Student: The target is a nucleotide-diphospho-sugar transferase domain-containing protein from Hymenobacter amundsenii, and the binder is an antibody Fv, numbered sequentially along each chain.

Target: MAGAANKVYLLKIGVLEHAAAYYPGNLLFLDTDTIWRRNPKPLFAHVEVGGFLMHQNEGRLISGNLLSRKICRRLCGQSLRVADRNYNLTPATELFNSGVIAFRSDKAYLLNDIMALAEQLYAAYNKHMMEQLAFSLRFAAEGPITDVPDYLWHY

Starting design: VH: EVKLEESGAELVRPGASVTLSCAASGYTFTDYEIHWVKQPPVGGLEWIGTLDPEDGDTAYNQNFKGRATLTADKSSSTAYMELRSLTSEDSAVYYCTRGGPQGMGFRFSGRLDYWGQGTSVTVSS VL: DIQMTQSPSSLSASLGGKVTITCQSSQDISHKLGWYQHKPGKGPRLLIHYNYPWQPDIPSRFSGSGSGRDYSFSISNLEPEDTATYYCLQYYLFPATFGAGTKLELK

Computed backbone of the complex, before any changes:
């Protein structure tokens, strides 16, 4: 899937931008390969106050798997500049799974920064995970990310 | 059906080397890590290391670094572990096992879902 | 390296009963833990990953829980086939490490 990965993140960001332009309120994106295990309604209290949801904290770039090591070898020590912020990638940087993405629609302005981050990250390492890292970096710079691993089974 | 077929039992002398094989079928070989695990006659399981069959990347338990080498042949969907400088402490059953899919994030990477039957290695003088 | 302290080392239980096995890690492992069943002459069998069955067809009598450093694995409605050695495995950091194992026997 390496060659098609760049277009997939453009589609997800585009869907979220479109939804935010036409629907005020809380936005929730789910991957199609997910199954709810619990009633999701309590999660929206966090989103309503301006918080961010992602499915699961996948761990730090310095984790016990070969993929995270490869990501860190290519990206750790780099600083990405988007708008007026620097995003420093270190072994302690956390990656969240983007199978769930939720935020209040008035936060949709963040999607421009996420797009720019994704473009820079994919240029540095052309892997599917760079979209997830772009969301993780931008949301963490804005506020805390709440993960919801108990609510959703992701195949 | 996912299947990992390991090579047959080995009887070797101290100081020698052995190469164990693990033939994978029923899935796309290069999409998953292959891990190797040792079961000594007494005691529990010990993780040896992991290999990415797509690019040959590896990581090793320090206890085996320099003595274990993990490789793969994509064309035959077969992973290999070479153990060198064998001692009686290396007598054990050795398993190959499939790690989680490499495209699904980190949370599945240590999920050792399918296992071979094991290869018995006996090191005797 | 992360040490996994598994308790108990062995136990006996009656058919239809319930047992609980624990693993404590030497540091927070953020749910990066699996539970394996191991019978002689066979490869280990993954049951629970990230506190949940790794596939839908894992019998519901197997369950996992815990967070941080403290994790538990339970078997309810014990059946004769549950006689085995059970291991936890952390995969939060390399090297991945197993608990010492728990040998379960049914009366």

How does this design sit?

Tutor: Every structure, and every gain, loss or tie, is a computational estimate rather than a measurement. Heavy-chain CDR-H2 aspartates pair with target K70 and R73, while CDR-H3 reaches across target E58, M129 and H154. Light-chain CDR-L3 meets the target's G64–R69 stretch, and CDR-L2 lies by target P149 and W153.

Student: Light-chain F94 packs against target G64, N65, L66 and R69. Does F94S make the binder bind better?

Tutor: No, predicted binding is far worse, and no reliable pose emerges. Serine is probably too small and polar to replace a ring covering the start of that target helix.

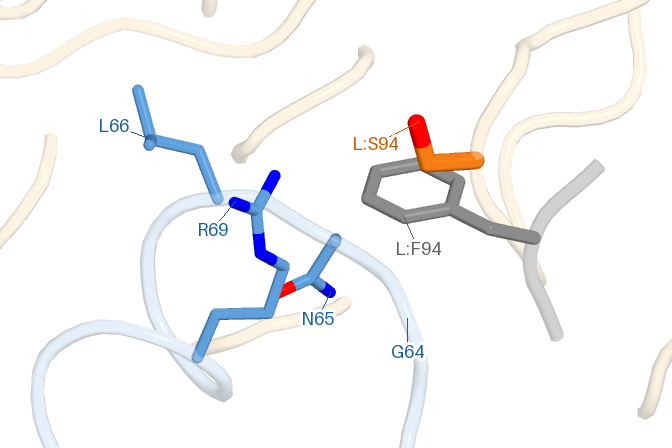
Light-chain F94S beside target G64, N65, L66 and R69, with the old side chain gray, the new one orange and the target blue. These views use one predicted model apiece and draw its polar contacts as dashes; a bond that most other predictions lack is treated as absent in the text.

Student: Next come heavy-chain D55W and R107N with light-chain Y52P and L93Y. The old residues contact target K70; Q56, E58 and H154; R37, D150 and W153; and S63, respectively. Does the binder attach better afterward?

Tutor: No, it is predicted to attach far less well, with no dependable placement. Removing a salt bridge and several hydrogen-bonding groups could explain that, but no single replacement can be blamed.

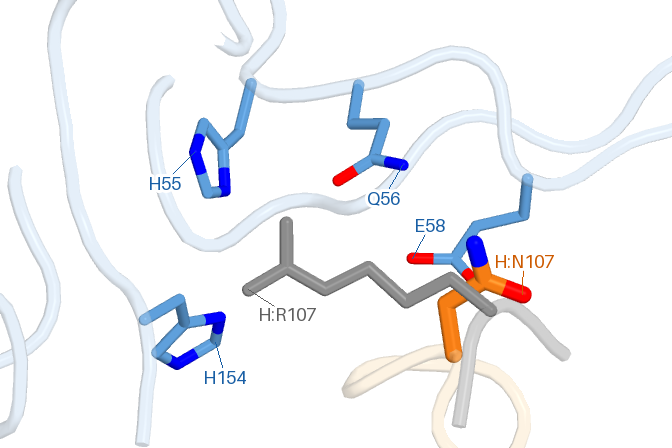
Heavy-chain R107N, laid onto the earlier pose, near target H55, Q56, E58 and H154.

Student: Heavy-chain G105 grazes target E58 and M129, and heavy-chain F106 nestles among target E58, L67, L95 and M129. Light-chain L93 touches target S63, and F94 covers target G64, N65, L66 and R69. How is binding affected by heavy-chain G105A and F106Q with light-chain L93D and F94E?

Tutor: Very negatively, in the prediction, and the pose is unresolved. Polar or charged groups replace greasy ones, probably leaving the target's hydrophobic surfaces poorly covered.

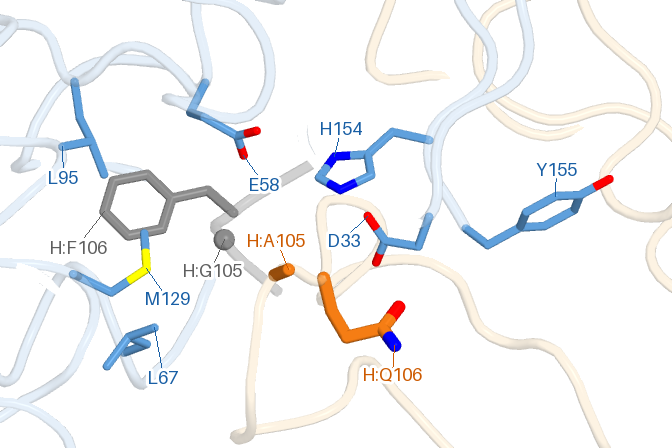
Heavy-chain F106Q and G105A, laid onto the earlier pose, near target E58, L67, L95 and M129.

Student: Does heavy-chain F106W alone, changing that same nestled ring, improve binding?

Tutor: Yes, predicted binding goes up, making this the current lead. The tryptophan leaves the old patch and rests on target H154. Heavy-chain E33 gains contact with target N65, and light-chain Y50 switches its hydrogen bond from target Q56 to D147. The benefit may come from this rearrangement, since the ring itself touches less.

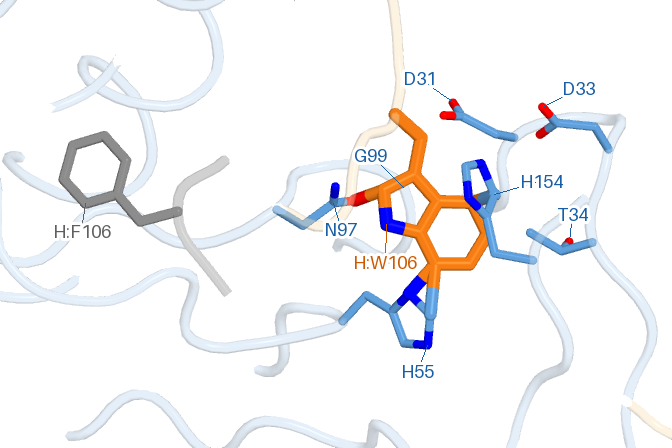
Heavy-chain F106W, with the old binder laid onto the new pose, near target D33, H55, N97 and H154.

Student: In the current lead, heavy-chain D52 pairs with target K70, heavy-chain T58 brushes target L66, heavy-chain S109 hydrogen-bonds to target N65, and light-chain P53 rests on target W153. After D52K, T58A, S109R and P53V, does it attach better?

Tutor: No, computed attachment is much poorer, without a trustworthy pose. Putting lysine opposite target K70 plausibly turns attraction into repulsion, though the other replacements may contribute.

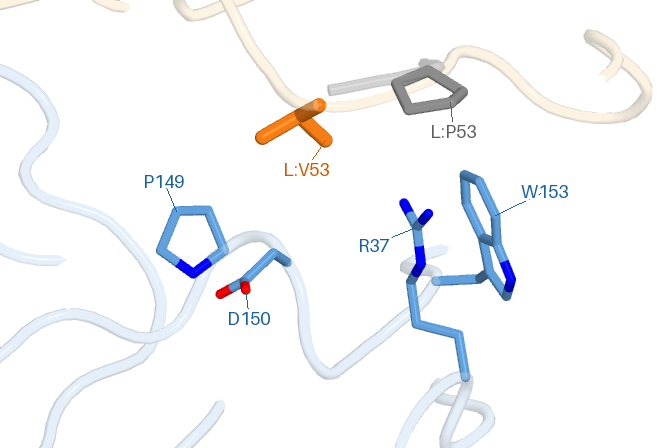
Light-chain P53V, laid onto the earlier pose, near target R37, P149, D150 and W153.

Student: How is binding affected by heavy-chain M104T and S109F with light-chain K32H and Y91H? In that order, the old residues touch target V8 and H128, bond to N65, contact N57 and E58, and skim G64.

Tutor: Positively, as modelled, so this becomes the current lead. Heavy-chain F109 bonds through its backbone to target E58 and packs on E58, N65, L67, L95 and M129, much as heavy-chain F106 once did. Light-chain H32 bonds to the backbone of target N57 and G59, while heavy-chain T104 and light-chain H91 make little contact. Refilling the hydrophobic patch is a plausible cause, but these replacements arrive together.

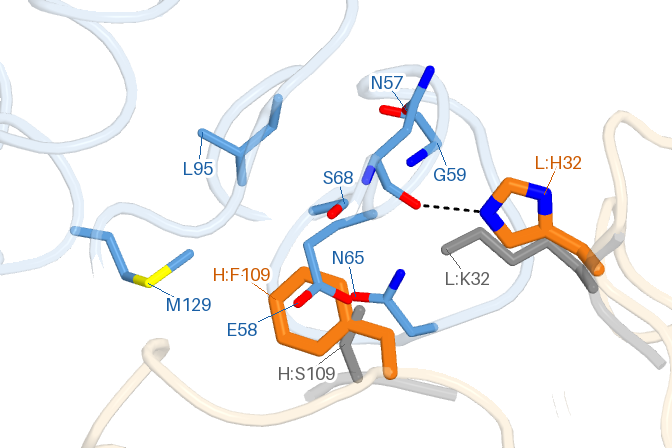
Heavy-chain S109F and light-chain K32H near target N57, E58, G59, N65, L95 and M129.

Student: Heavy-chain L51 and G110 lightly touch target L66 and G64, respectively. Light-chain P53 now skims target R37 and W153, and L93 packs on target I62. Do L51V, G110D, P53T and L93F improve binding?

Tutor: No, the design is expected to bind worse. Light-chain F93 packs on target R60 instead, and the other new residues touch little or nothing. Light-chain Y92 loses its hydrogen bonds to target R60 and G64, suggesting a disturbed fit along that loop.

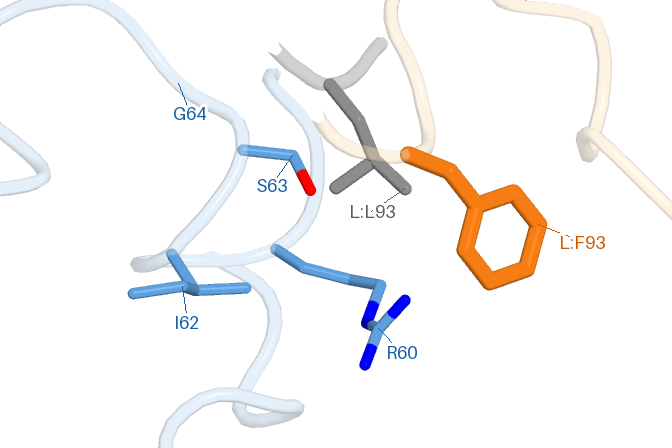
Light-chain L93F near target R60, I62, S63 and G64.

Student: Heavy-chain T58 only brushes target L66. After T58I, does the binder attach better?

Tutor: No, predicted attachment is about as before, and the current lead stays. Isoleucine also just brushes target L66, so its extra hydrophobic surface probably has little to bury against.

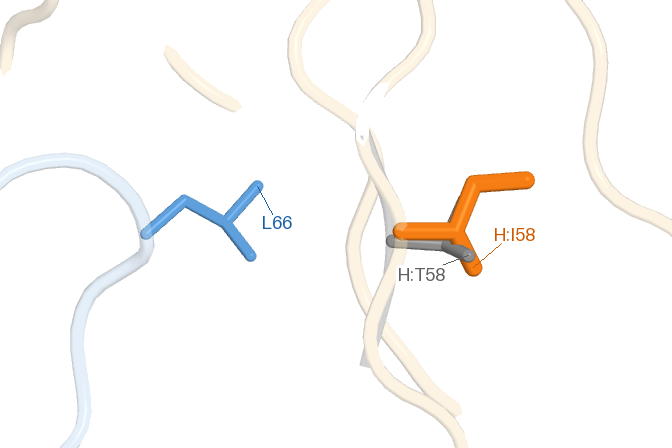
Heavy-chain T58I beside target L66.

Student: Heavy-chain F109 covers the patch around target L67, L95 and M129 and bonds to E58. How is binding affected by F109R?

Tutor: Negatively, by the prediction. Arginine forms a salt bridge with target E58, but the hydrophobic packing disappears, the pose shifts, and heavy-chain R107 loses the salt bridge it now has with target D33. The new charge pair apparently cannot compensate.

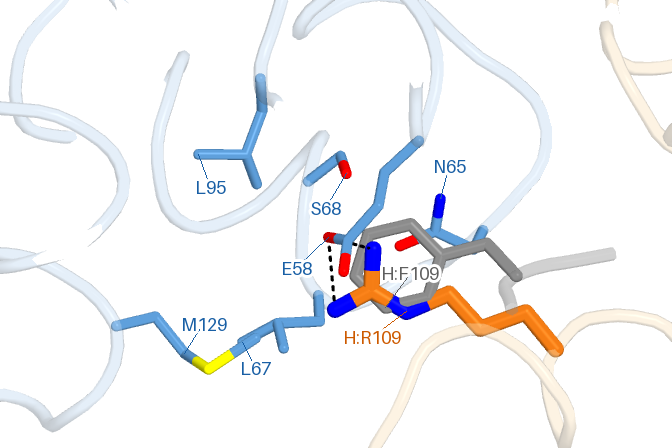
Heavy-chain F109R near target E58, N65, L67, L95 and M129.

Student: Heavy-chain G103 bonds through its backbone to target H128, which heavy-chain T104 grazes. Heavy-chain F108 packs on target H55 and Q56, and light-chain F94 still covers target G64, N65, L66 and R69. Do G103K, T104A, F108H and F94G improve binding?

Tutor: No, computed binding drops sharply. All the new residues make only glancing contact. Losing the light-chain ring probably matters, given F94S, although heavy-chain packing and the backbone bond disappear too.

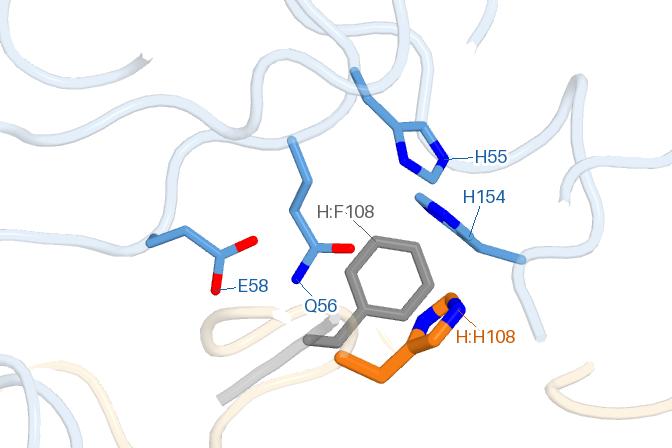
Heavy-chain F108H near target H55, Q56, E58 and H154.

Student: In the heavy chain, T50 packs on target L66, D52 and D57 pair with target K70 and R73, and F108 lies on target H55 and Q56. After T50L, D52V, D57W and F108S, does the binder attach better?

Tutor: No, it is predicted to attach much less well, and no convincing pose appears. Hydrophobic side chains cannot replace salt bridges to that basic helix, a likely cost alongside the missing ring.

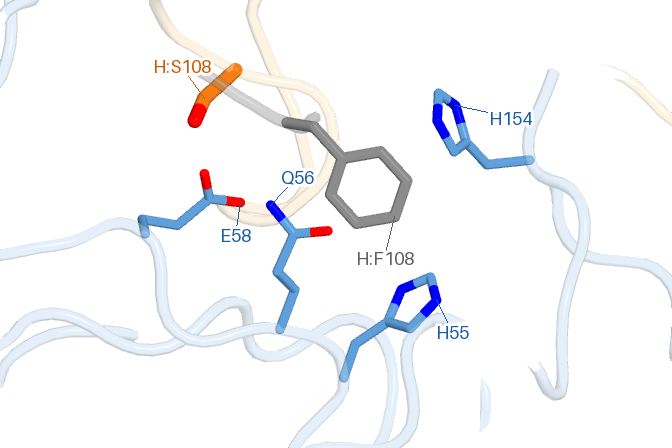
Heavy-chain F108S, laid onto the earlier pose, near target H55, Q56, E58 and H154.

Student: Light-chain H49, a framework residue, just reaches target Q56. How is binding affected by H49L?

Tutor: Negatively, in the model. Leucine makes no steady target contact, and heavy-chain R107 loses hydrogen bonds to target H154 and Y155. The histidine may help position CDR-H3, since its own contact explains little.

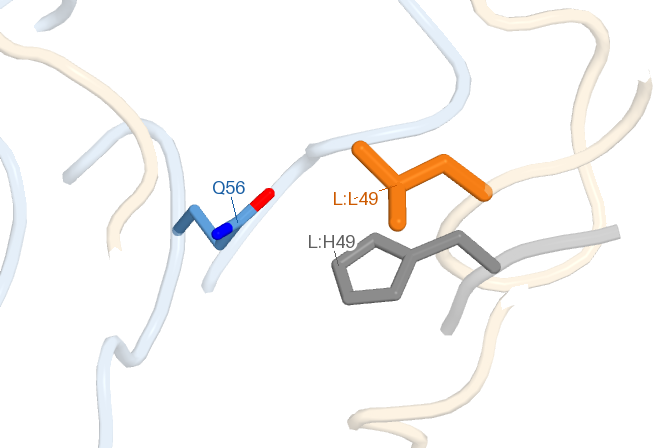
Light-chain H49L beside target Q56.

Student: Heavy-chain G103 has its backbone bond to target H128. Light-chain Y50 packs on target Q56, D147 and P149 and bonds to D147, while light-chain P53 and W54 skim target W153. Does heavy-chain G103R with light-chain Y50L, P53A and W54Y improve binding?

Tutor: No, predicted binding is far worse, and the pose shifts. Heavy-chain R103 keeps the backbone bond, but light-chain L50 retains only target Q56. Losing tyrosine's ring and hydroxyl may contribute, though nothing isolates that.

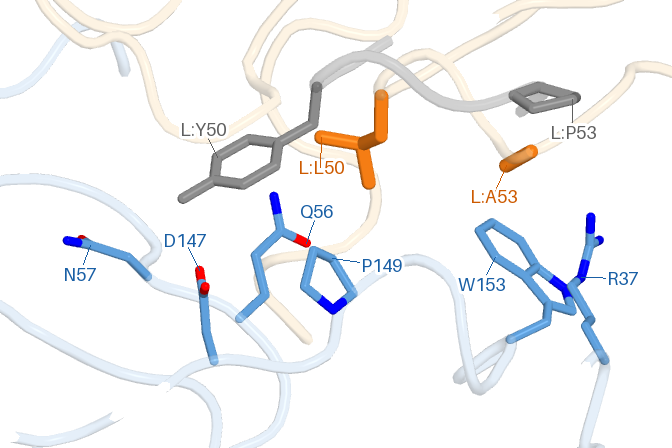
Light-chain Y50L and P53A near target R37, Q56, D147, P149 and W153.

Student: Heavy-chain T104 grazes target H128, heavy-chain W106 now packs on target H128 and Q132, and heavy-chain F109 fills the hydrophobic patch. Light-chain I29 has no steady contact. After T104M, W106P, F109G and I29G, does it attach better?

Tutor: No, modelled attachment is weaker. Heavy-chain M104 gains a backbone bond to target N65, and heavy-chain P106 meets target E58, S63 and S68, but heavy-chain G109 hardly touches anything. The rearranged loop probably fails to make up for its lost aromatic rings.

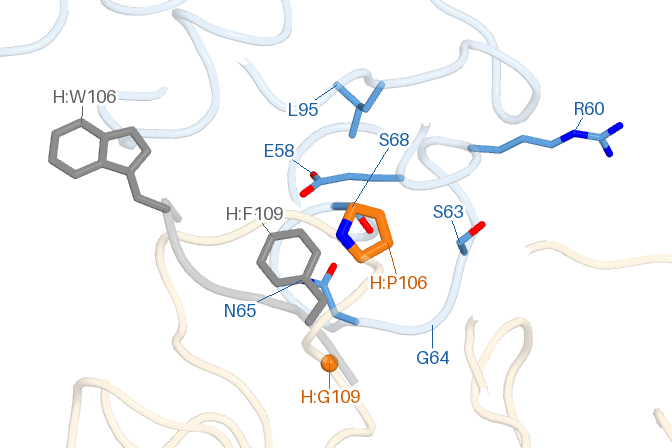
Heavy-chain W106P and F109G, with the old binder laid onto the new pose, near target E58, S63, N65, S68 and L95.

Student: Light-chain P53 sits lightly against target R37 and W153. How is binding affected by P53Y alone?

Tutor: Negatively, according to the prediction. Tyrosine packs on target W153 and H154, yet light-chain Y50 loses its bond to target D147, and heavy-chain F109 loses its bond to target E58. The added bulk seems to unsettle more useful contacts.

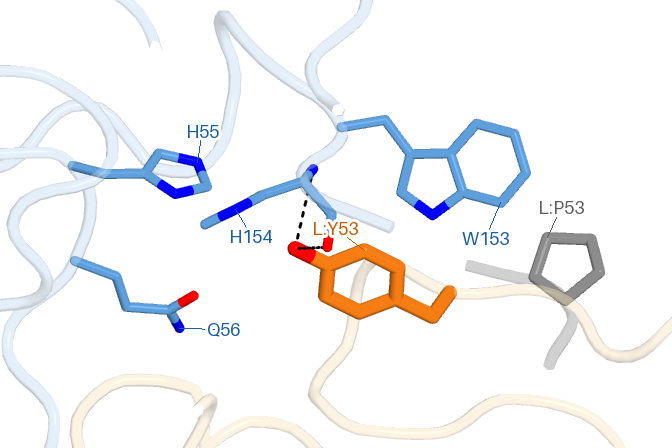
Light-chain P53Y, with the old binder laid onto the new pose, near target H55, Q56, W153 and H154.

Student: Light-chain L93 packs on target I62. Does L93S improve binding?

Tutor: No, it is expected to bind worse. Serine only grazes target S63, and heavy-chain R107 loses its salt bridge to target D33. Leucine's size and greasiness probably suit the target isoleucine.

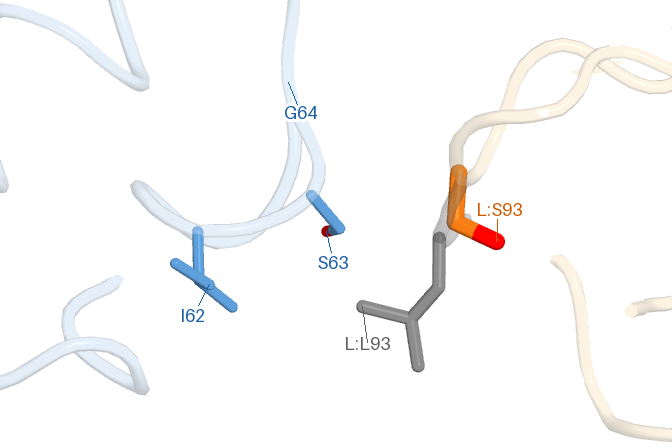
Light-chain L93S near target I62, S63 and G64.

Student: Heavy-chain D57 contacts target K70 and R73, heavy-chain Q102 packs on target L67, heavy-chain F109 occupies its patch, and light-chain P56 rests on target W153. After D57E, Q102R, F109W and P56K, does the binder attach better?

Tutor: No, predicted attachment is far weaker, with no settled pose. Tryptophan might crowd the patch, or arginine might repel target K70, but no contacts are available to decide.

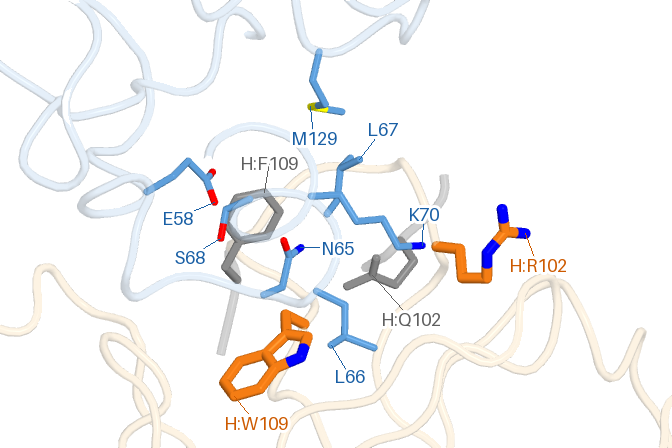
Heavy-chain F109W and Q102R near target E58, N65, L67, K70 and M129.

Student: Which design is best overall?

Tutor: The current lead, carrying heavy-chain M104T, F106W and S109F with light-chain K32H and Y91H. It is predicted to bind far better than the starting design, with moderate confidence in the interface.

Final design: VH: EVKLEESGAELVRPGASVTLSCAASGYTFTDYEIHWVKQPPVGGLEWIGTLDPEDGDTAYNQNFKGRATLTADKSSSTAYMELRSLTSEDSAVYYCTRGGPQGTGWRFFGRLDYWGQGTSVTVSS VL: DIQMTQSPSSLSASLGGKVTITCQSSQDISHHLGWYQHKPGKGPRLLIHYNYPWQPDIPSRFSGSGSGRDYSFSISNLEPEDTATYYCLQHYLFPATFGAGTKLELK

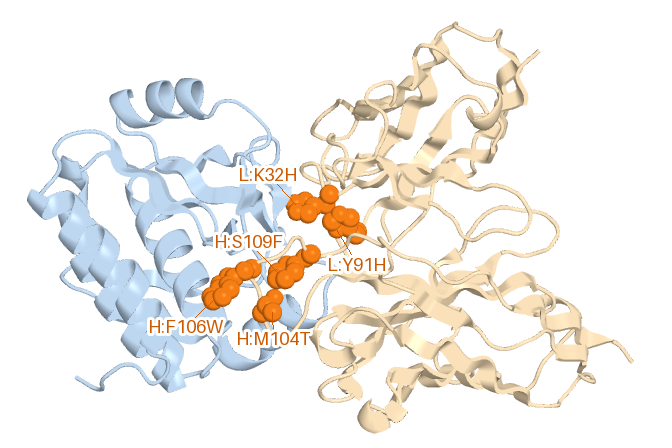
The whole final complex, with the target pale blue, the binder pale orange and side chains that differ from the start as orange spheres.

Student: What does this target want from a binder?

Tutor: The predictions favor phenylalanine at light-chain 94, over target G64–R69, and at heavy-chain 109, against target L67, L95 and M129. They also favor tryptophan at heavy-chain 106 and leucine at light-chain 93, beside target I62.

With less direct evidence, they favor keeping the aspartates at heavy-chain 52, 55 and 57 opposite target K70 and R73, heavy-chain R107 near target D33 and H154, heavy-chain F108 on target H55 and Q56, and light-chain Y50 by target D147. Heavy-chain 58 tolerates isoleucine without benefit.

They disfavor small or charged residues in place of the key rings, a bulky ring at light-chain 53, and leucine for light-chain H49. An added contact is a poor trade when it disturbs the packing and hydrogen bonds already in place.